# Mutating an antibody Fv against a Paramecium RING-type protein

The target is a RING-type domain-containing protein from Paramecium, or possibly one domain of it. All structures and outcomes described here come from computer models, and none has been checked in the laboratory.

Target sequence: MIQIVEERSEGQQSQQFGIDEAISRRWDEVANQLRQEIQQLERQMWQNNVDRMFQKGNGVPKKYLQKLKQMKMGKSNRQCSICCNQFEKDELIIQLPCKHIYHKFCVESWLQNSTKCPNCRADVLEELRGLEK

Starting antibody Fv: VH: EVQLQESGPSLVKPSQTLSLTCSVTGDSITSKNWSWIRKFPGNKLEYMGYITYEGGALYHPSLKSRISITRDTSKNQYYLQLNSVTTEDTATYYCARTNGDYWGQGTSVTVSS VL: DIVLTQSPATLSVTPGDSVSLSCRASQSVGRNLHWYQQKSHESPRLLIKYASESLSGIPSRFSGSGSGTDFTLSINSVETEDFGMYFCQQKLFPPWTFGGGTKLEIK

Predicted starting complex, target first:
């Protein structure tokens, strides 16, 4: 999911005062928790040996790489966990079947050396084979 | 106009802690990732680590036991701390935006008795 | 660690010459190879990202090519302002590493 979930900003929002504030606080808590989880994954990328995410000599064959969903990045504060640069608007990105996103050239380069998602370690090749069939 | 400027001591004694500051103008340090890189005599560059837009830091494995990268968002500054330095830590130290498009001028640090 | 080997170490040329600088990676980095220029007493300047994509404001005489393990930075018709150090960098596999550099100097 590349696009940030649109927040509705219509003038006729809920008129339930206390409930709306409580719901907003819970969404802020969820957002903070997700932010902390992302930070932890980023720290793990550099601090862990990448052997489990890197397989020598075995990657995703080119015919399956061509099946990956490519799109242009919208407005985002997210980053590519391969190069650790934030996405800029209109950059080419790829979404893996597990829904993680990366710069096109970063993930294509990564998948020449590994069949695994850098973030969640899902086997991209197996997932692409399942979608084909 | 994003600008980065390093500041800190130019001479540090062995076994002491090297502390450097990067002051950032023209961008918020909470909107991007920010790096420390050093260049040794003989033109060898080493990527030391970076701090993320959310404040987490990641470090080169060979430095992990003695490096710390932190920030102060109210001052729009981020910092390098390198403990237990030796003469092998003599280098020019750069701060940079992690994508490589903006660098500070560099600050020369000598570790010597 | 991925080792980037740059050759030649020094390249002496006359302004107007065209040159090629080599960077070889110890294992495939795909297209995650970037080129920097560093002139004397200056900070590194990013020239080329992803092996061949020029940054805004970089003169068209600079171009990059290659993929996998073998990469080339080409400078068509070297100008006097181009003399200095050139470094390649990989950012695919941590720790991210730089090559040892090529010094481009006046003959």
């Amino acid at each position: 999911m590349i696009q940030i979930v649109e927040e509705r900003s219509e003038g006729q929002q809920s008129q339930q005062f206390g409930i709306d504030e409580a719901i907003s606080r819970r969404w802020d808590e969820v957002a903070n928790q997700l932010r902390q989880e992302i930070q932890q994954l980023e720290r793990q990328m550099w601090q862990n040996n990448v052997d489990r995410m890197f397989q020598k000599g075995n990657g995703v064959p080119k015919k399956y790489l061509q099946k990956l969903k490519q799109m242009k990045m919208g407005k985002s504060n997210r980053q590519c966990s391969i190069c650790c640069n934030q996405f800029e608007k209109d950059e080419l990105i790829i979404q893996l079947p597990c829904k993680h996103i990366y710069h096109k050239f970063c993930v294509e380069s990564w998948l020449q050396n590994s069949t695994k998602c850098p973030n969640c370690r899902a086997d991209v090749l197996e997932e692409l084979r399942g979608l084909e069939k | 106009e994003v600008q980065l400027q390093e500041s800190g001591p130019s001479l540090v004694k062995p076994s002491q802690t090297l502390s450097l500051t990067c002051s950032v103008t023209g961008d918020s340090i909470t909107s991007k990732n920010w790096s420390w890189i050093r260049k040794f005599p003989g033109n060898k560059l080493e990527y030391m680590g970076y701090i993320t837009y959310e404040g987490g830091a990641l470090y080169h494995p060979s430095l992990k036991s003695r490096i710390s990268i932190t920030r102060d968002t109210s001052k729009n500054q981020y910092y390098l701390q390198l403990n237990s330095v030796t003469t092998e830590d003599t280098a020019t130290y750069y701060c940079a935006r992690t994508n490589g498009d903006y660098w500070g001028q560099g600050t020369s640090v000598t570790v010597s008795s | 660690d991925i080792v980037l080997t740059q050759s030649p170490a020094t390249l002496s040329v006359t302004p107007g010459d065209s040159v090629s600088l080599s960077c070889r990676a110890s294992q495939s980095v795909g297209r995650n190879l970037h080129w920097y220029q560093q002139k004397s007493h200056e900070s590194p300047r990013l020239l080329i990202k992803y092996a061949s994509e020029s940054l805004s404001g970089i003169p068209s005489r600079f171009s990059g090519s290659g993929s996998g393990t073998d990469f080339t930075l080409s400078i068509n018709s070297v100008e006097t302002e181009d003399f200095g150090m050139y470094f390649c960098q990989q950012k695919l596999f941590p720790p991210w590493t730089f090559g040892g550099g090529t010094k481009l100097e006046i003959k």

Residues are numbered sequentially along each chain, without a standard antibody scheme. Antibody residues are labelled heavy-chain or light-chain, and all others belong to the target.

The starting design straddles a target loop containing C83, C84, N85 and Q86. Heavy-chain S31, K32, N33 and N99 hydrogen-bond to this loop, as does light-chain K91. Heavy-chain Y50 and light-chain W96 lie between the loop and the helical residue W46. To one side, light-chain R31, N32, Y50 and L92 cover the helix bearing F105, C106, S109 and W110. Each round mutates the best design so far, called the incumbent, and is compared with it.

Round 1. The heavy chain takes S to Q at position 31 and Y to N at 53, and the light chain takes V to Y at 29 and K to I at 91. Predicted affinity decreases, so the starting design remains the incumbent. Heavy-chain Q31 keeps the backbone hydrogen bond to Q86, and heavy-chain N53 replaces ring contacts with Q79 and Q86 by a hydrogen bond to Q79. Light-chain position 29 only grazes S109, before and after. Light-chain I91 has no polar group to reproduce the lysine's hydrogen bonds to N85 and the C83 backbone, and heavy-chain N99 also loses its bond to N85. Weaker anchoring of this loop is a plausible cause, although no mutation is tested alone.

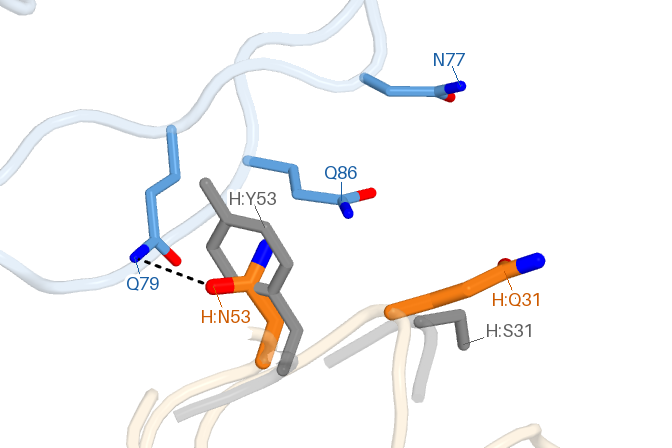
Heavy-chain Y53N and S31Q near target N77, Q79 and Q86, with the old binder laid onto the new pose; in close-ups, old side chains are gray, new ones orange and target residues blue. Only one of the repeated predictions is pictured each time, with dashes for its possible hydrogen bonds; the text goes by what most predictions agree on, which may be fewer bonds.

Round 2. L to V at heavy-chain position 58 is combined with Y to F at light-chain position 50 and K to V at light-chain position 91. Predicted affinity decreases sharply, and the incumbent stays. The variant cannot be placed reliably, so only the old contacts are known: heavy-chain L58 against R43 and W46, light-chain Y50 against F105 and C106, and light-chain K91 bonded to C83 and N85. That lysine has again given way to a nonpolar residue, which makes it a suspect without proving the case.

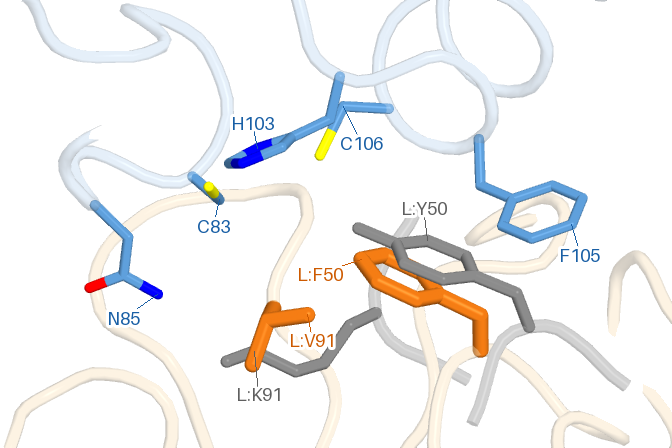
Light-chain Y50F and K91V with target C83, N85, H103, F105 and C106.

Round 3. The mutations are K to R at position 32 and T to V at 98 in the heavy chain, with E to Q at 53 and W to F at 96 in the light chain. Predicted affinity increases, and all four enter the new incumbent. Where the lysine made a backbone hydrogen bond to Q86, heavy-chain R32 rests against Q86 and forms a salt bridge with E88, a pairing suited to its long, positively charged side chain. Heavy-chain V98 makes firmer contact with C84. The smaller light-chain F96 gives up W46 but retains C83 and C84, while light-chain Q53 draws back from F105 and light-chain N32 loses C106. The salt bridge is an attractive explanation, but the gain belongs to the group.

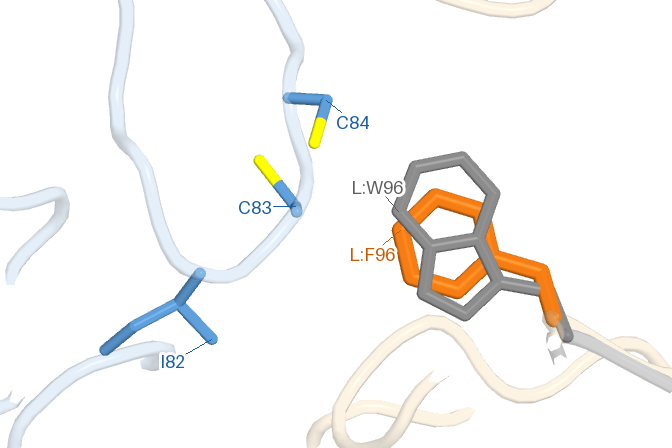
Light-chain W96F beside target I82, C83 and C84, with the old binder laid onto the new pose.

Round 4. A single mutation, V to T at heavy-chain position 98, restores the original residue. Predicted affinity increases, and the threonine is carried forward. These similarly shaped side chains both touch C84, so the direct contact does not explain the difference. Elsewhere, light-chain N32 now meets C106 and hydrogen-bonds to S109, while light-chain P94 leaves Q47. Threonine may therefore help by adjusting how the Fv sits. The previous round's gain evidently need not have come from its valine.

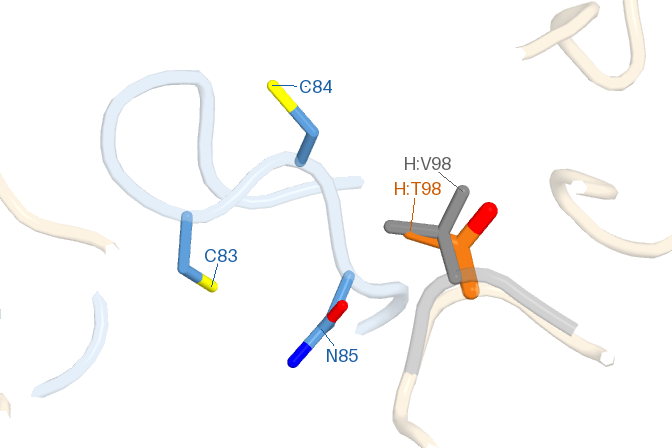
Heavy-chain V98T beside target C83, C84 and N85.

Round 5. Y to W at heavy-chain position 50 accompanies S to N at light-chain position 28 and F to M at light-chain position 96. The result is a decrease in predicted affinity, and none is kept. Heavy-chain W50 still contacts C84, and light-chain M96 still contacts C83 and C84. Light-chain N28 adds hydrogen bonds to Q112 and N113, which the serine scarcely reached. However, light-chain N32 loses C106 and S109, and heavy-chain N33 loses a hydrogen bond to Q86. The new bonds at the edge may not make up for these more central losses.

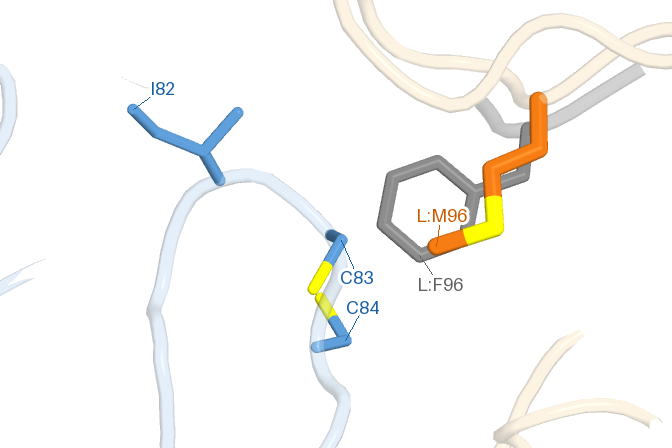
Light-chain F96M with target I82, C83 and C84.

Round 6. G is changed to S at light-chain position 30. Predicted affinity decreases by a large margin, and the glycine stays. Glycine only brushes S109 and Q112, whereas serine presses against S109, and neighbouring light-chain R31 loses its backbone hydrogen bond to that residue. The heavy-chain bonds also rearrange, with N33 and N99 losing bonds to target Q86 and N85 despite gains elsewhere. Glycine has no side chain and allows unusual backbone angles, and either property could be what lets this loop fit the helix.

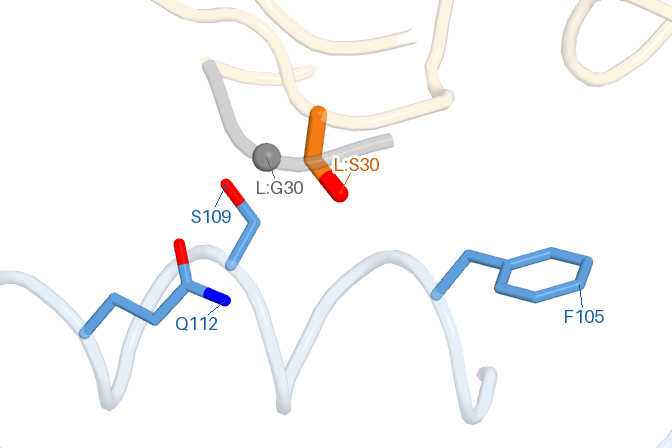
Light-chain G30S near target F105, S109 and Q112.

Round 7. The mutation is N to L at light-chain position 32. Predicted affinity decreases, leaving the incumbent unchanged. Leucine is close to asparagine in size and preserves the contact with C106, but it cannot hydrogen-bond to S109. As no other contact changes, the missing polar interaction is the likely cost.

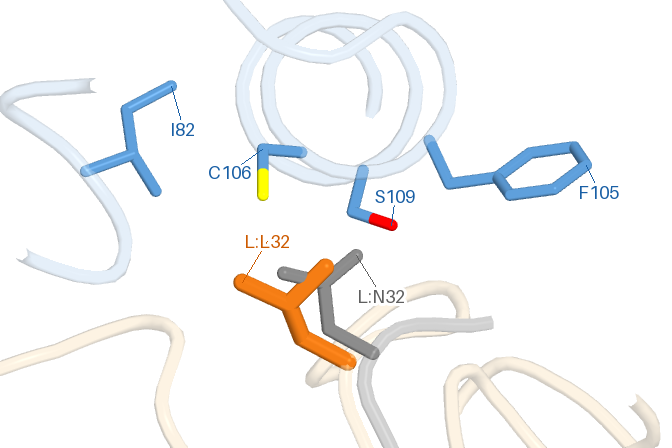
Light-chain N32L among target I82, F105, C106 and S109.

Round 8. The heavy chain receives Y to N at position 50 and N to S at 99, and the light chain receives F to L at 93. Together they increase predicted affinity and become part of the incumbent. Heavy-chain N50 exchanges the tyrosine's contact with C84 for a hydrogen bond to R43, whose guanidinium group is a good donor for an amide oxygen. Nearby, the heavy-chain A57 backbone bonds to Q40 and heavy-chain L58 meets Q47, suggesting a closer fit along this helix. Heavy-chain S99 largely lets go of N85, and light-chain L93 keeps the phenylalanine's nonpolar contacts with V50 and F54. The separate contributions remain unknown.

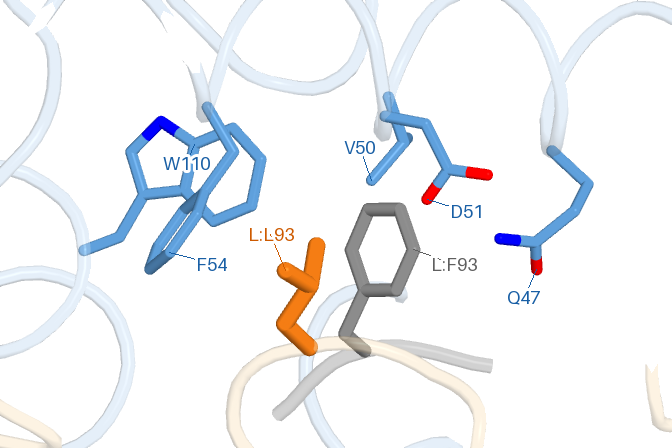
Light-chain F93L with target Q47, V50, D51, F54 and W110.

Round 9. S is replaced by L at light-chain position 28. An increase in predicted affinity follows, and this variant becomes the incumbent. The serine's hydrogen bond to Q112 gives way to a backbone hydrogen bond to N113, and adjacent light-chain Q27 settles against F54 and K56. Because none of these new contacts requires the leucine side chain to touch the target, it may act by repositioning its loop.

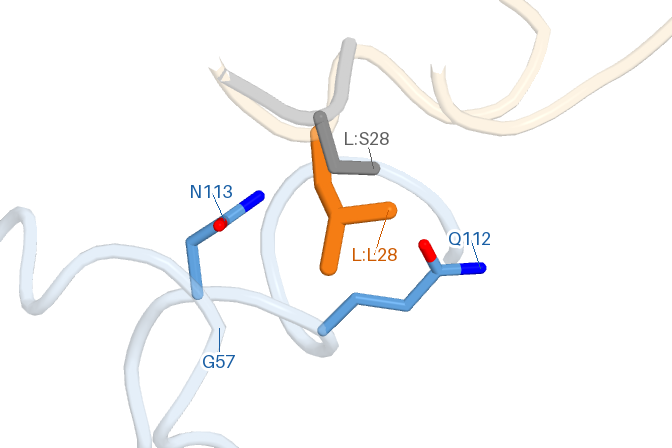
Light-chain S28L near target G57, Q112 and N113.

Round 10. G to N at heavy-chain position 56 comes with G to R at light-chain position 30 and N to S at light-chain position 32. Predicted affinity decreases steeply, and all three are discarded. No dependable model of the complex emerges. In the incumbent, heavy-chain G56 skims Q39, Q40 and R43, light-chain G30 lies close to S109, and light-chain N32 bonds to it. Both light-chain positions have already proved sensitive, so the effect of the heavy-chain mutation cannot be judged.

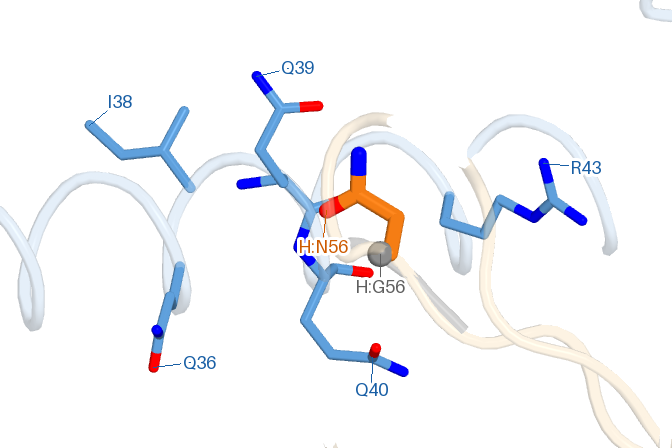
Heavy-chain G56N near target Q36, I38, Q39, Q40 and R43, with the variant laid onto the earlier design's pose.

Round 11. The heavy-chain mutations are S to G at position 31, Y to W at 53 and Y to Q at 59, joined by Y to R at light-chain position 50. There is a large decrease in predicted affinity, and the incumbent holds. The variant's placement is again uncertain. Heavy-chain S31 had only slight contact with N77 and Q86, heavy-chain Y53 lay against Q79, and heavy-chain Y59 bonded to Q47 through its backbone. Light-chain Y50 covered F105 and C106 while hydrogen-bonding to H103. A flexible, charged arginine may be a poor substitute for that ring, though any of the four mutations could contribute.

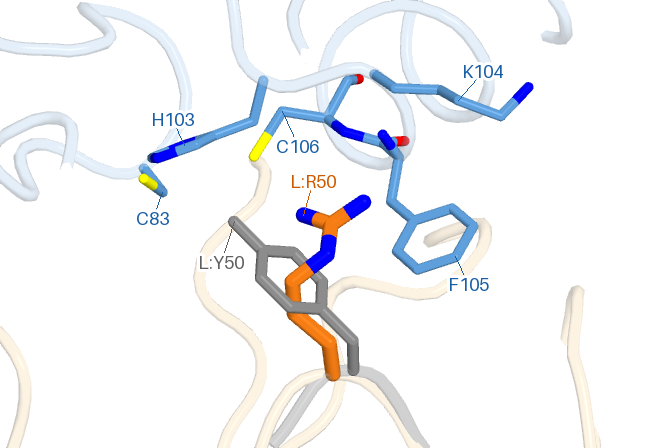
Light-chain Y50R near target C83, H103, K104, F105 and C106, with the variant laid onto the earlier design's pose.

Round 12. L to M at heavy-chain position 58 is tested with three light-chain mutations: L to I at 28, G to N at 30 and L to S at 92. Predicted affinity decreases greatly, and the set is dropped. Heavy-chain M58 keeps W46 but trades Q47 for C84. Light-chain I28 touches Q112 and loses the backbone bond to N113, while light-chain N30 presses on S109. Light-chain S92 hydrogen-bonds to S109 but surrenders the leucine's contacts with the aromatic F54 and W110. The heavy-chain R32 salt bridge and the heavy-chain N33 bonds to Q86 disappear too. Replacing the glycine might be enough to explain this, but the damage is widespread.

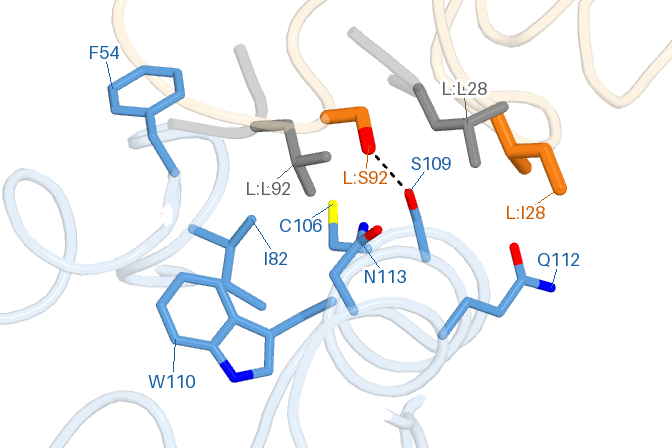
Light-chain L92S and L28I with target F54, I82, C106, S109, W110, Q112 and N113.

Round 13. G is changed to F at light-chain position 30. Predicted affinity decreases sharply, so glycine is retained. The ring makes fuller contact with S109 and Q112, but its light-chain neighbours pay: Q27 leaves F54, and L28 and R31 lose their backbone bonds to N113 and S109. Small polar and large aromatic replacements thus disrupt the same bond to S109, which points to a need for glycine itself.

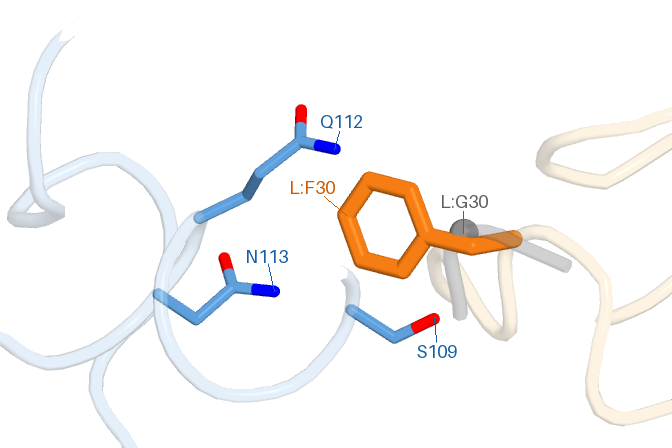
Light-chain G30F beside target S109, Q112 and N113.

Round 14. The mutation is L to G at light-chain position 93. Predicted affinity decreases, and the leucine remains. Without a side chain, this position loses V50 and has only faint contact with F54. Light-chain P94 picks up V50, but heavy-chain N50 loses its bond to R43 and light-chain Q27 leaves K56. The patch appears to need nonpolar bulk, which both leucine and phenylalanine supply.

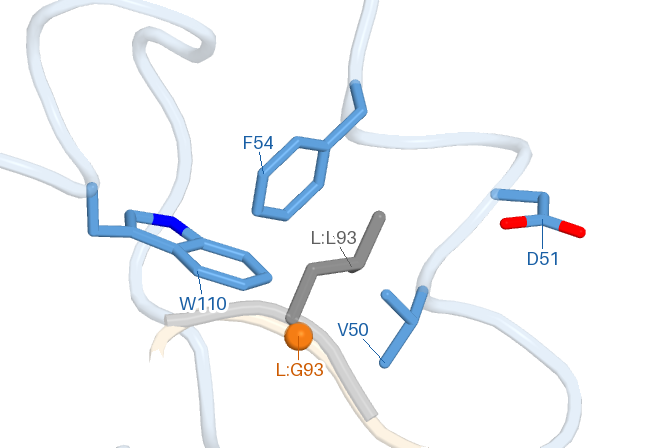
Light-chain L93G near target V50, D51, F54 and W110.

The best design overall is the one from round 9, with a confidently modelled interface and a large increase in predicted affinity over the start. It carries heavy-chain K32R, Y50N and N99S, and light-chain S28L, E53Q, F93L and W96F.

Final antibody Fv: VH: EVQLQESGPSLVKPSQTLSLTCSVTGDSITSRNWSWIRKFPGNKLEYMGNITYEGGALYHPSLKSRISITRDTSKNQYYLQLNSVTTEDTATYYCARTSGDYWGQGTSVTVSS VL: DIVLTQSPATLSVTPGDSVSLSCRASQLVGRNLHWYQQKSHESPRLLIKYASQSLSGIPSRFSGSGSGTDFTLSINSVETEDFGMYFCQQKLLPPFTFGGGTKLEIK

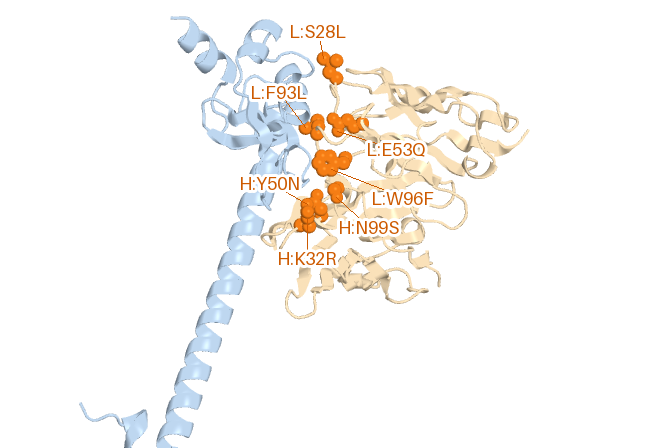
The whole final complex, with the target pale blue, the binder pale orange and side chains that differ from the start shown as orange spheres.

Along the target loop from C83 to E88, the predictions favor mainly polar partners. Light-chain K91 and heavy-chain N33 provide hydrogen bonds, heavy-chain R32 pairs with E88, and light-chain F96 covers C83 and C84. Beside them, threonine is preferred to valine at heavy-chain position 98. On the helix bearing R43 and W46, the favored design offers an amide at heavy-chain position 50 and a leucine at 58.

From H103 to N113, the predictions favor glycine at light-chain position 30, a hydrogen-bonding asparagine at 32 and leucine over serine at 28, with light-chain Y50 covering F105 and C106. Leucines at light-chain positions 92 and 93 suit the nonpolar patch of V50, F54 and W110. The clearest things to avoid are a side chain at light-chain position 30, a nonpolar replacement at 32 and loss of bulk at 93. Replacing light-chain K91 or Y50 also looks unfavorable, although that evidence comes only from combined mutations.